User: The target is a Cro/CI family transcriptional regulator from Acidithiobacillus.

Target sequence: MEPTPSLLLALQIAGSQRALAKLAGVSQPAVHKWVKGLSSPGLKASVQIERATNGAVRCSDLRPDIFGPPDTTPGTGPIKPSQLPLHRRNHDHE

Starting antibody Fv, numbered sequentially along each chain: VH: EVQLVQSGAEVKKPGASVKVSCKASGYTFTDKDMYWVRQAPGQGLEWIGEIDPGKGETNFNEKFKSRATLTVDTSTSTAYLELSSLRSEDTAVYYCARGGFQYYWGQGTLVTVSS VL: DIQMTQSPSSLSASVGDRVTITCKASQNIYTLLAWFQQKPGKAPKGLIRSANILLSGVPSRFSGSGSGTDFTLTISSLQPEDFATYYCQQGFDPPYTFGQGTKVEIK

This is the structural model for those sequences.
Amino acid sequence: MEPTPSLLLALQIAGSQRALAKLAGVSQPAVHKWVKGLSSPGLKASVQIERATNGAVRCSDLRPDIFGPPDTTPGTGPIKPSQLPLHRRNHDHE
Amino acid sequence: EVQLVQSGAEVKKPGASVKVSCKASGYTFTDKDMYWVRQAPGQGLEWIGEIDPGKGETNFNEKFKSRATLTVDTSTSTAYLELSSLRSEDTAVYYCARGGFQYYWGQGTLVTVSS
Amino acid sequence: DIQMTQSPSSLSASVGDRVTITCKASQNIYTLLAWFQQKPGKAPKGLIRSANILLSGVPSRFSGSGSGTDFTLTISSLQPEDFATYYCQQGFDPPYTFGQGTKVEIK
């Protein structure tokens, strides 16, 4: 199984599997299983990822089976990595 | 501003131990992992290990696992690397570093191991 | 362990040149690759995280690309202050290994 593009975007935003685990409120081994396509984020983890990424990764993108089909309308769908908190805005005091 | 300030240079004999400190400021110390990297003279960078200051959990490069100890003192926002059973090939600059949305490095600590 | 191989080991280029440094991982690391610059006698400085995200305070002439196993750091117009050694580091699985470095010399 391949991990979803949305999960990979969440991983890129977080910067490491350990960082994504902390954002999602799960263990790093759980994230490793997601990245390998062995499991998917649960309900709570998907909502926390959406929140932590400021909507760049939507819970509906991670789990359309739970939250309904992904929204493709501009401004409500996945956000490009360049639209995330900028380096100067997030000077590691986030 | 985030700063990582390391202890001064050390000269040690083979078989001794060294303890390098890294004092962090400018952020909540327990929110971010700290990792340690070394660089032998004229050589590249080698990852030693990491510690979660909030939980105390560590991971090590297997090469160092039997000789390296990573600890923190959250009351002083200070991380420590202790390396035991020193050999001449342990001569290097030792760096602490913190990741995240930005990377911060200490200034480095030269440890020289010579008889 | 994930091995990181940089090419070239060293290069010489003129001010204004476009410089490309590559880094190859021994297995899929997705986008979890960082680039660092190190000048003699100094600690490394972060340039890029997660393959292509430019860090704060880094000049826009630096860019990164790639995913999976093949990654590239590009300096679009080399400046005299870019004389340094460049390292990639994978952040996917510990130990978080570095490439061997690429020394960039200005002609």

All structures and binding effects here come from computed models of the complex, not from measurements.

What does heavy D33I + heavy E50W + light D93H do?

Advisor: This variant is predicted to bind far more weakly than the starting design, which remains the baseline. Originally, heavy D33 forms salt bridges with target R18 and K22, heavy E50 grazes R18, and light D93 hydrogen-bonds to target Q17. The variant has no reliable pose. Removing acids beside a basic patch is a plausible cause, but the substitutions cannot be judged separately.

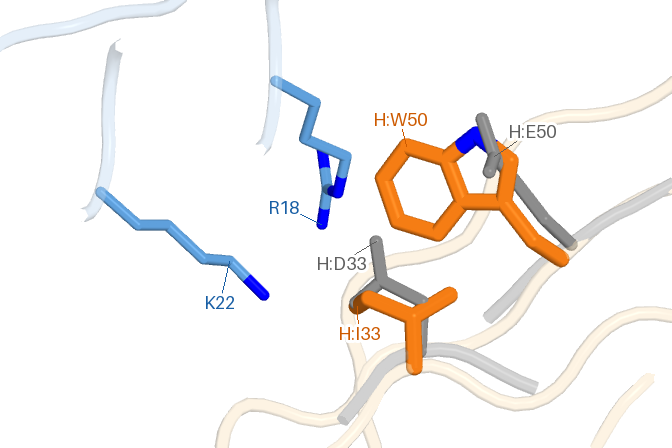
Heavy D33I + heavy E50W is laid onto the earlier pose by target R18 and K22, with old side chains gray, new ones orange and target residues blue. Throughout, dashed lines are the polar contacts of just the one model drawn; the description keeps to bonds found in a majority of the models.

User: What about heavy N59W?

Advisor: Predicted affinity rises, and this becomes the baseline. In CDR-H2, heavy N59 has no lasting contact, whereas tryptophan packs against target R18. An indole ring suits arginine's flat, charged end, which may explain the gain. Heavy E50 also replaces heavy D52 as a salt-bridge partner of R18, heavy D33 loses its packing there, and light I53 meets target I79.

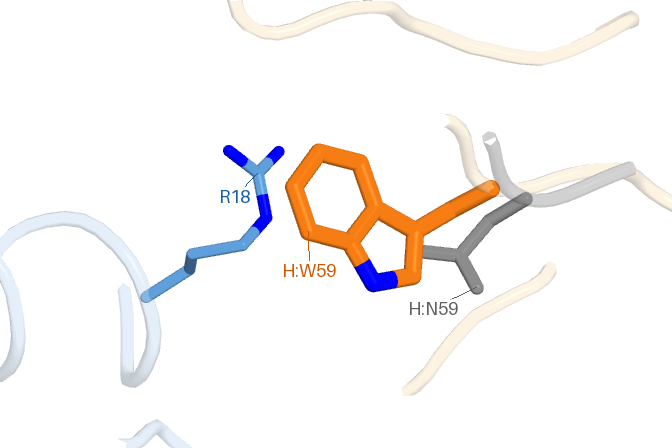
Heavy N59W is shown with target R18.

User: And heavy D33G?

Advisor: Predicted binding is sharply reduced, so the aspartate stays. Glycine cannot form this CDR-H1 residue's salt bridges to target R18 and K22, and no dependable complex emerges. The lone substitution shows that the position matters, probably through its charge, though glycine may also loosen the loop.

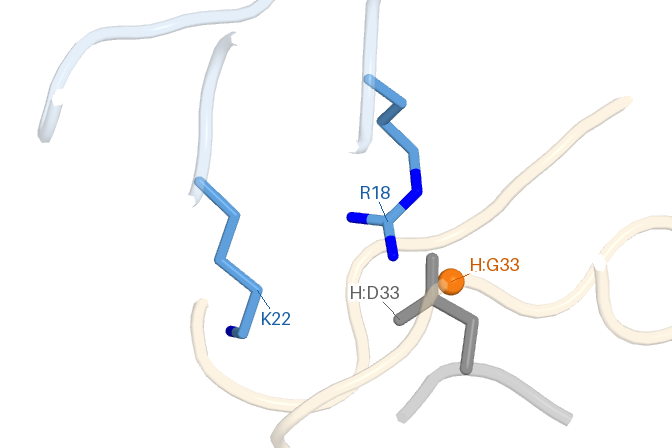
Heavy D33G appears beside target R18 and K22.

User: How does heavy E50M + heavy W59E + light D93N fare?

Advisor: Predicted binding is essentially unchanged, and the baseline holds. Heavy M50 still rests against target R18 but cannot form a salt bridge, and heavy E59 loses the tryptophan's contact. Other heavy residues may compensate: D52 and E57 now pair with R18, and D33 packs against it. Light N93 keeps the hydrogen bond to target Q17, so that bond appears not to need a charge.

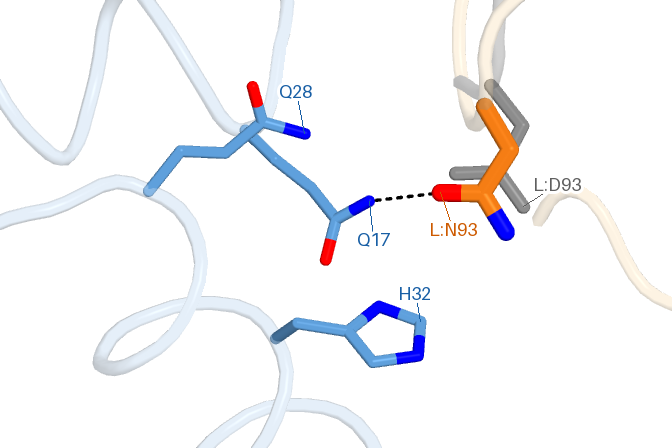
Light D93N is shown with target Q17, Q28 and H32.

User: What happens with heavy F101N?

Advisor: It is predicted to bind about as well as the baseline and is not kept. In CDR-H3, heavy F101 lies against target P85, while asparagine finds no steady partner. The pose shifts, and light I53 leaves target I79. Neither contact seems to contribute much in this background.

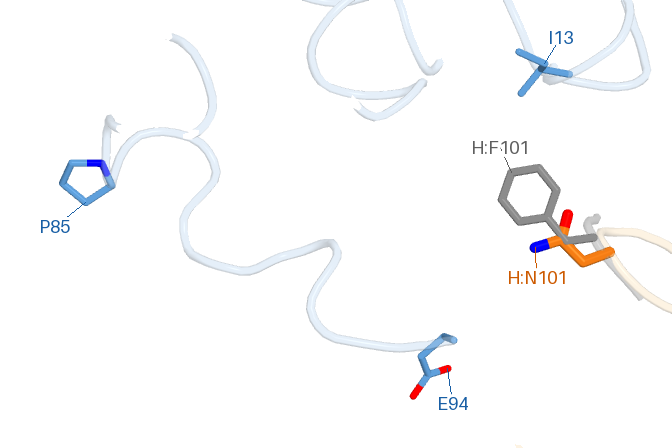
Heavy F101N is drawn with target I13, P85 and E94.

User: And heavy G99V + heavy F101N + light G91R?

Advisor: This combination is predicted to bind more tightly and becomes the baseline. Heavy V99 loses glycine's faint contact with target E94, and heavy N101 trades packing on target P85 for glancing contacts with I13, D92 and E94. Light R91, in CDR-L3, only brushes target G15 and S16, as glycine does, plus Q17. These contacts explain little.

Elsewhere, light I53 loses target I79, while heavy K32 gains a salt bridge to target D92, a possible indirect benefit. Since heavy F101N alone is neutral, the gain probably needs at least one of the glycine replacements.

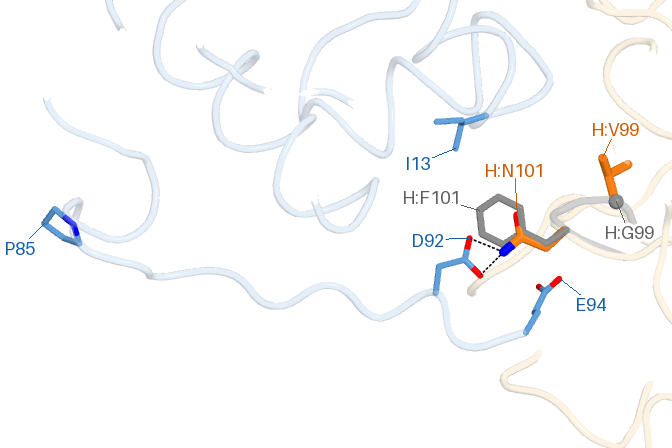
Heavy F101N + heavy G99V is shown with target I13, P85, D92 and E94.

User: What comes of heavy K32N + light Y30N + light S50G?

Advisor: Predicted affinity stays about level, so the baseline is retained. Heavy N32 loses lysine's packing and salt bridge with target D92. Light N30 touches target L11 where tyrosine covers L8 and V35, and light G50 keeps only its backbone hydrogen bond to target Q12. The pose shifts, and the contacts do not explain why these losses are tolerated.

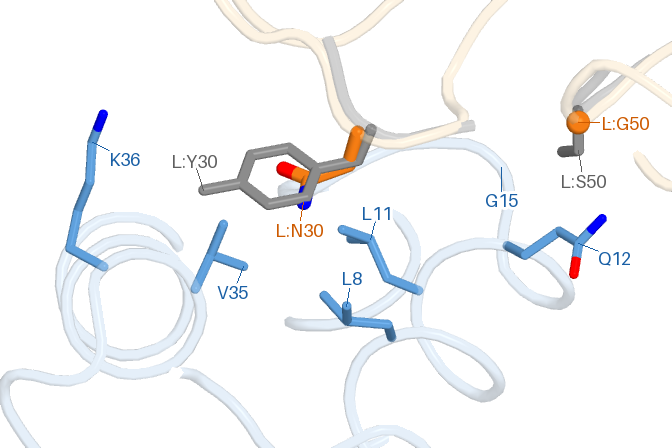
Light Y30N + light S50G appears with target L8, L11, Q12, G15, V35 and K36.

User: How about heavy E50D + light S50N + light R91K?

Advisor: The variant is predicted to bind much worse and is dropped. In the baseline, light S50 in CDR-L2 packs and hydrogen-bonds with target Q12, while heavy E50 and light R91 only skim the target. The variant cannot be placed with confidence. Asparagine might crowd Q12, but the shorter acid or the lysine could also be responsible.

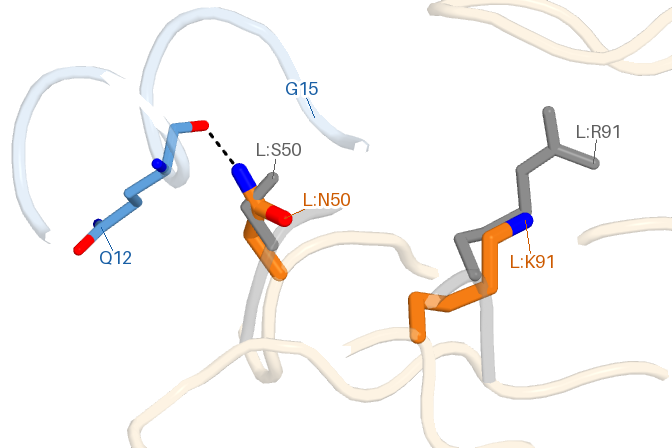
Light S50N + light R91K is drawn with target Q12 and G15.

User: What does light Y30F do?

Advisor: It is predicted to diminish binding, so tyrosine stays. Light Y30, in CDR-L1, lies against target L8 and V35; phenylalanine keeps both and adds L11. The contacts therefore do not explain the decline. The missing hydroxyl may matter, although no hydrogen bond from it is evident in this baseline.

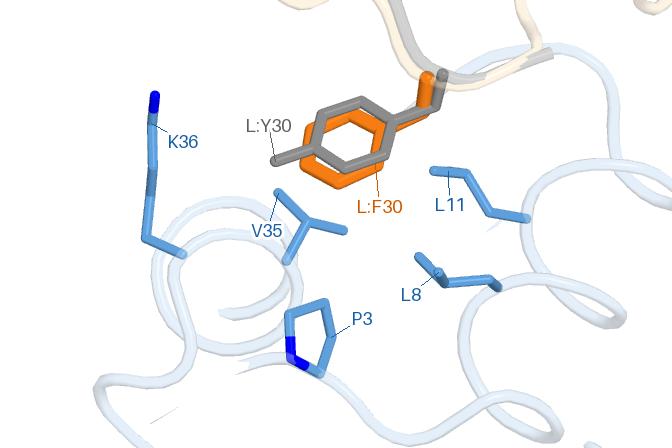
Light Y30F is shown with target P3, L8, L11, V35 and K36.

User: And heavy D33E + light S50Y + light F92L?

Advisor: Predicted affinity falls steeply, leaving the baseline in place. Each original residue is engaged: heavy D33 with target R18 and K22, light S50 with target Q12, and light F92 with target Q17 and V35. No trustworthy pose shows what replaces these contacts. Glutamate may misplace the charge, tyrosine may be too bulky, or leucine may cover less surface than the ring.

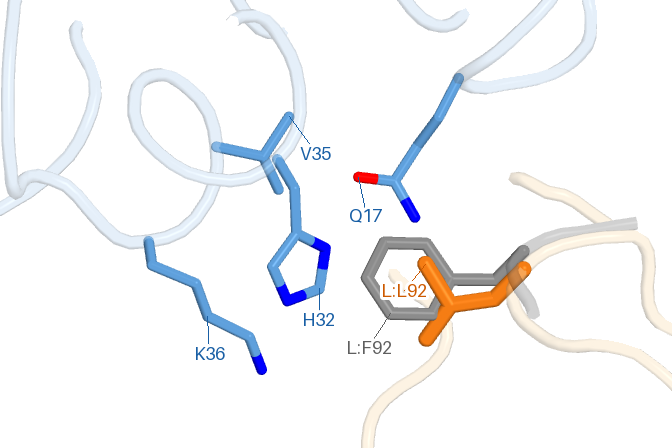
Light F92L is laid onto the earlier pose by target Q17, H32, V35 and K36.

User: What about heavy D33I + light Y30W + light R91N?

Advisor: Predicted binding is greatly reduced, and nothing carries forward. The model settles on no convincing arrangement. Isoleucine cannot keep heavy D33's salt bridges to target R18 and K22, a likely cost given heavy D33G. Any effect of a larger ring by target L8 and V35, or of replacing the loosely contacting light R91, is hidden in the combination.

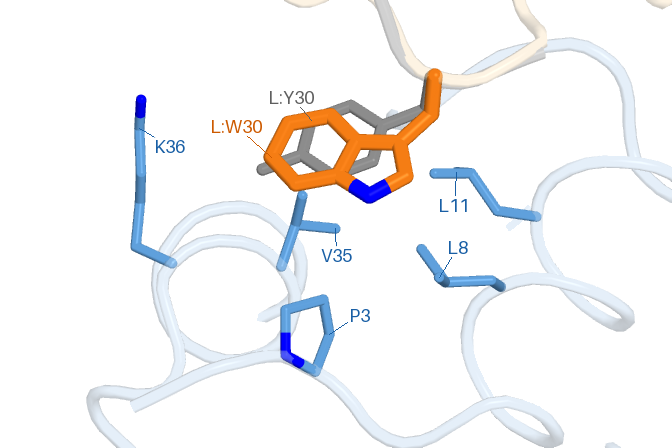
Light Y30W appears with target P3, L8, L11, V35 and K36.

User: How does heavy N101F + light T31S + light L33P compare?

Advisor: It is predicted to boost binding and becomes the baseline. Where heavy N101 only grazes the target, the restored phenylalanine packs against target I13 and D92 and hydrogen-bonds to D92 through its own backbone. Its earlier partner was target P85, so its role seems to depend on the surrounding sequence. Light S31 keeps threonine's packing on target Q12, and light position 33 has no steady contact either way. The ring is the likeliest contributor, though it is not tested alone here.

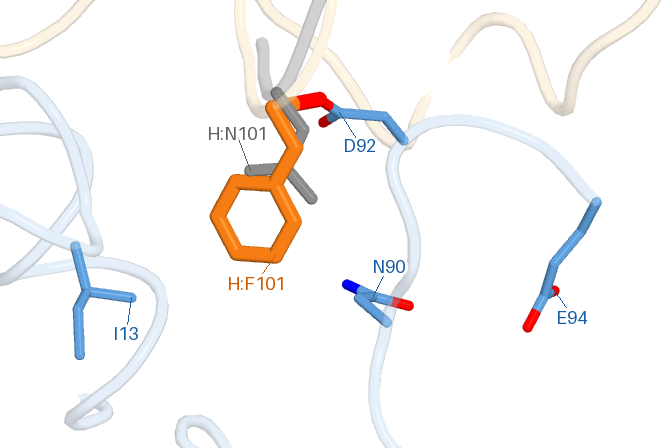
Heavy N101F is shown with target I13, N90, D92 and E94.

User: And heavy F101L + light Y30I + light R91G?

Advisor: This variant is predicted to bind far more weakly and is set aside. It removes the heavy F101 ring from target I13 and D92, the light Y30 ring from target L8, L11 and V35, and the arginine near target G15. Lost aromatic packing is a reasonable guess, but the new pose is too uncertain to confirm it.

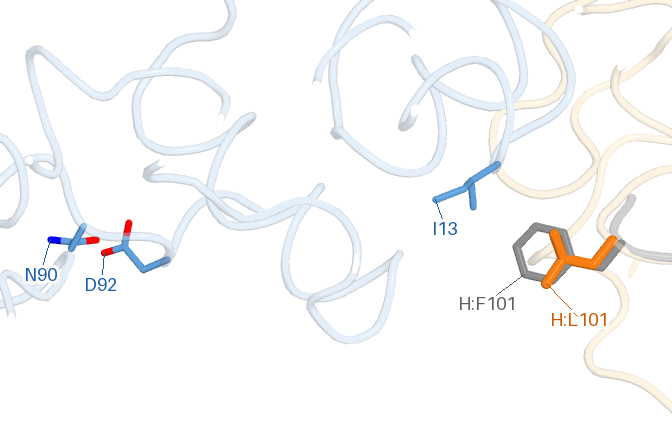
Heavy F101L is drawn with target I13, N90 and D92.

User: What does light Y30I do alone?

Advisor: Predicted affinity falls a long way, so light Y30 remains. Isoleucine keeps target L8 but loses L11 and V35, and heavy F101 stops packing on target D92. A short, branched side chain seems unable to span this patch in the baseline pose. Size cannot be the whole story, since light Y30N was tolerated alongside other substitutions in a shifted pose.

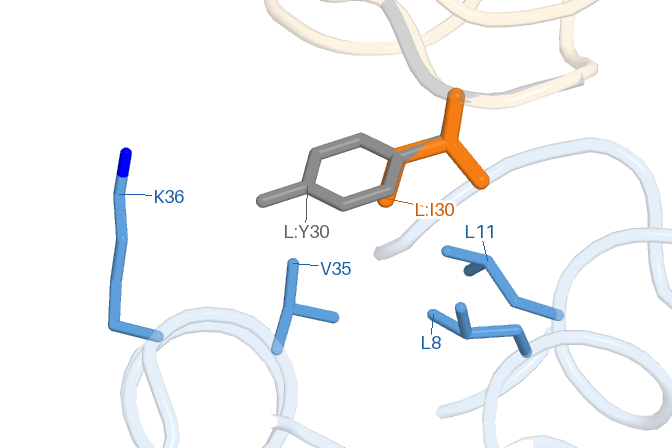
Light Y30I appears with target L8, L11, V35 and K36.

User: What about light P33L?

Advisor: Predicted binding is about the same, and the baseline keeps proline. Neither residue makes a lasting target contact, although heavy F101 loses its packing on target D92. This reversal suggests that the earlier gain owes more to heavy N101F or light T31S than to the proline.

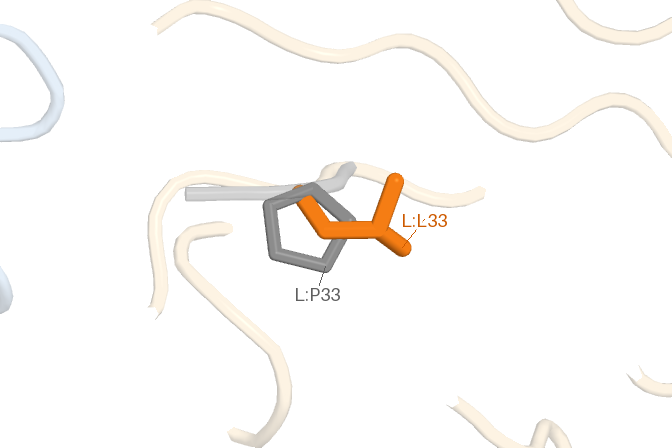
Light P33L is shown with the old binder laid onto the new pose and no target residue near enough to draw.

User: And light L32H?

Advisor: It is predicted to bind much worse, so leucine stays. Light L32, in CDR-L1, sits against target L11 and G15, and histidine yields no reliable pose. A polar, rigid ring probably fits poorly against a leucine and the exposed backbone of a glycine.

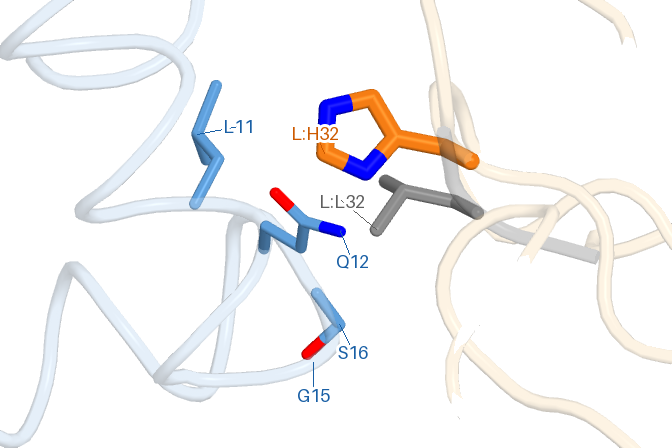
Light L32H is drawn with target L11, Q12, G15 and S16.

User: What happens with heavy D33S + light R49F + light R91H?

Advisor: Predicted binding is strongly reduced, and the baseline stands. Heavy S33 merely brushes target A19 instead of bridging to R18 and K22. In the framework, light F49 exchanges arginine's hydrogen bond to the target I13 backbone for packing on Q12. Light H91 also packs and hydrogen-bonds with Q12, replacing arginine's faint contacts.

The pose shifts, bringing hydrogen bonds from heavy T30, Y35 and E50 to target K22, G15 and S16, respectively. These apparently cannot offset the losses, which also include heavy E50's salt bridge to target R18 and the packing of heavy F101 on target D92 and light Y30 on target L11.

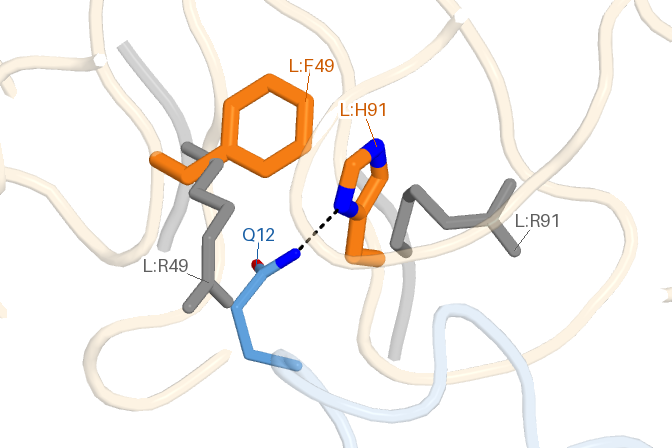
Light R49F + light R91H appears by target Q12, with the old binder laid onto the new pose.

User: Which design is best overall, and what does this target want?

Advisor: The best carries heavy N59W + heavy G99V + light T31S + light L33P + light G91R, and is predicted to bind far more tightly than the start, with a confidently modelled interface.

Final sequence: VH: EVQLVQSGAEVKKPGASVKVSCKASGYTFTDKDMYWVRQAPGQGLEWIGEIDPGKGETWFNEKFKSRATLTVDTSTSTAYLELSSLRSEDTAVYYCARVGFQYYWGQGTLVTVSS VL: DIQMTQSPSSLSASVGDRVTITCKASQNIYSLPAWFQQKPGKAPKGLIRSANILLSGVPSRFSGSGSGTDFTLTISSLQPEDFATYYCQQRFDPPYTFGQGTKVEIK

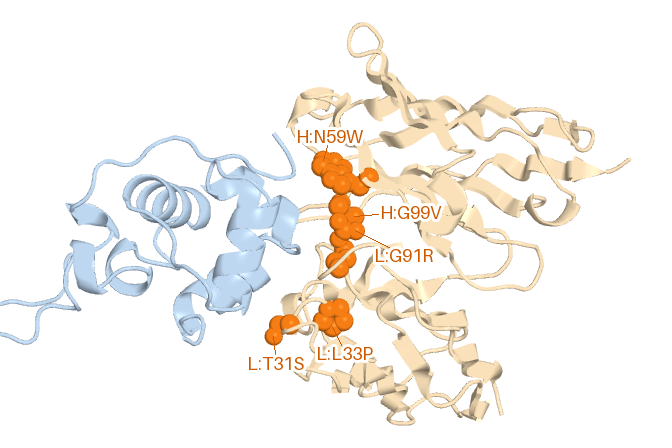
The final complex shows the target in pale blue and the binder in pale orange, with side chains that differ from the start as orange spheres.

The predictions favor acids facing target R18 and K22, above all heavy D33, supported by heavy E50 and D52, with tryptophan at heavy 59 against R18. Target D92 is met by the opposite charge, from heavy K32 and R98, while heavy F101 packs on target I13 and D92. K32 and F101 appear replaceable in some backgrounds.

On the light chain, they favor tyrosine at 30 over target L8, L11 and V35, and leucine at 32 against target L11 and G15. Small or polar light S31, S50 and N52 surround target Q12, light R49 bonds to the target I13 backbone, and light F92 covers target Q17 and V35, though none of these is tested alone. Heavy V99 and light R91 arrive together, with no clear contact to explain their value.

The clearest things to avoid are losing heavy D33, putting histidine at light 32, and swapping light Y30 for phenylalanine or isoleucine. Larger residues at light 50 are also suspect, on the evidence of combined substitutions only.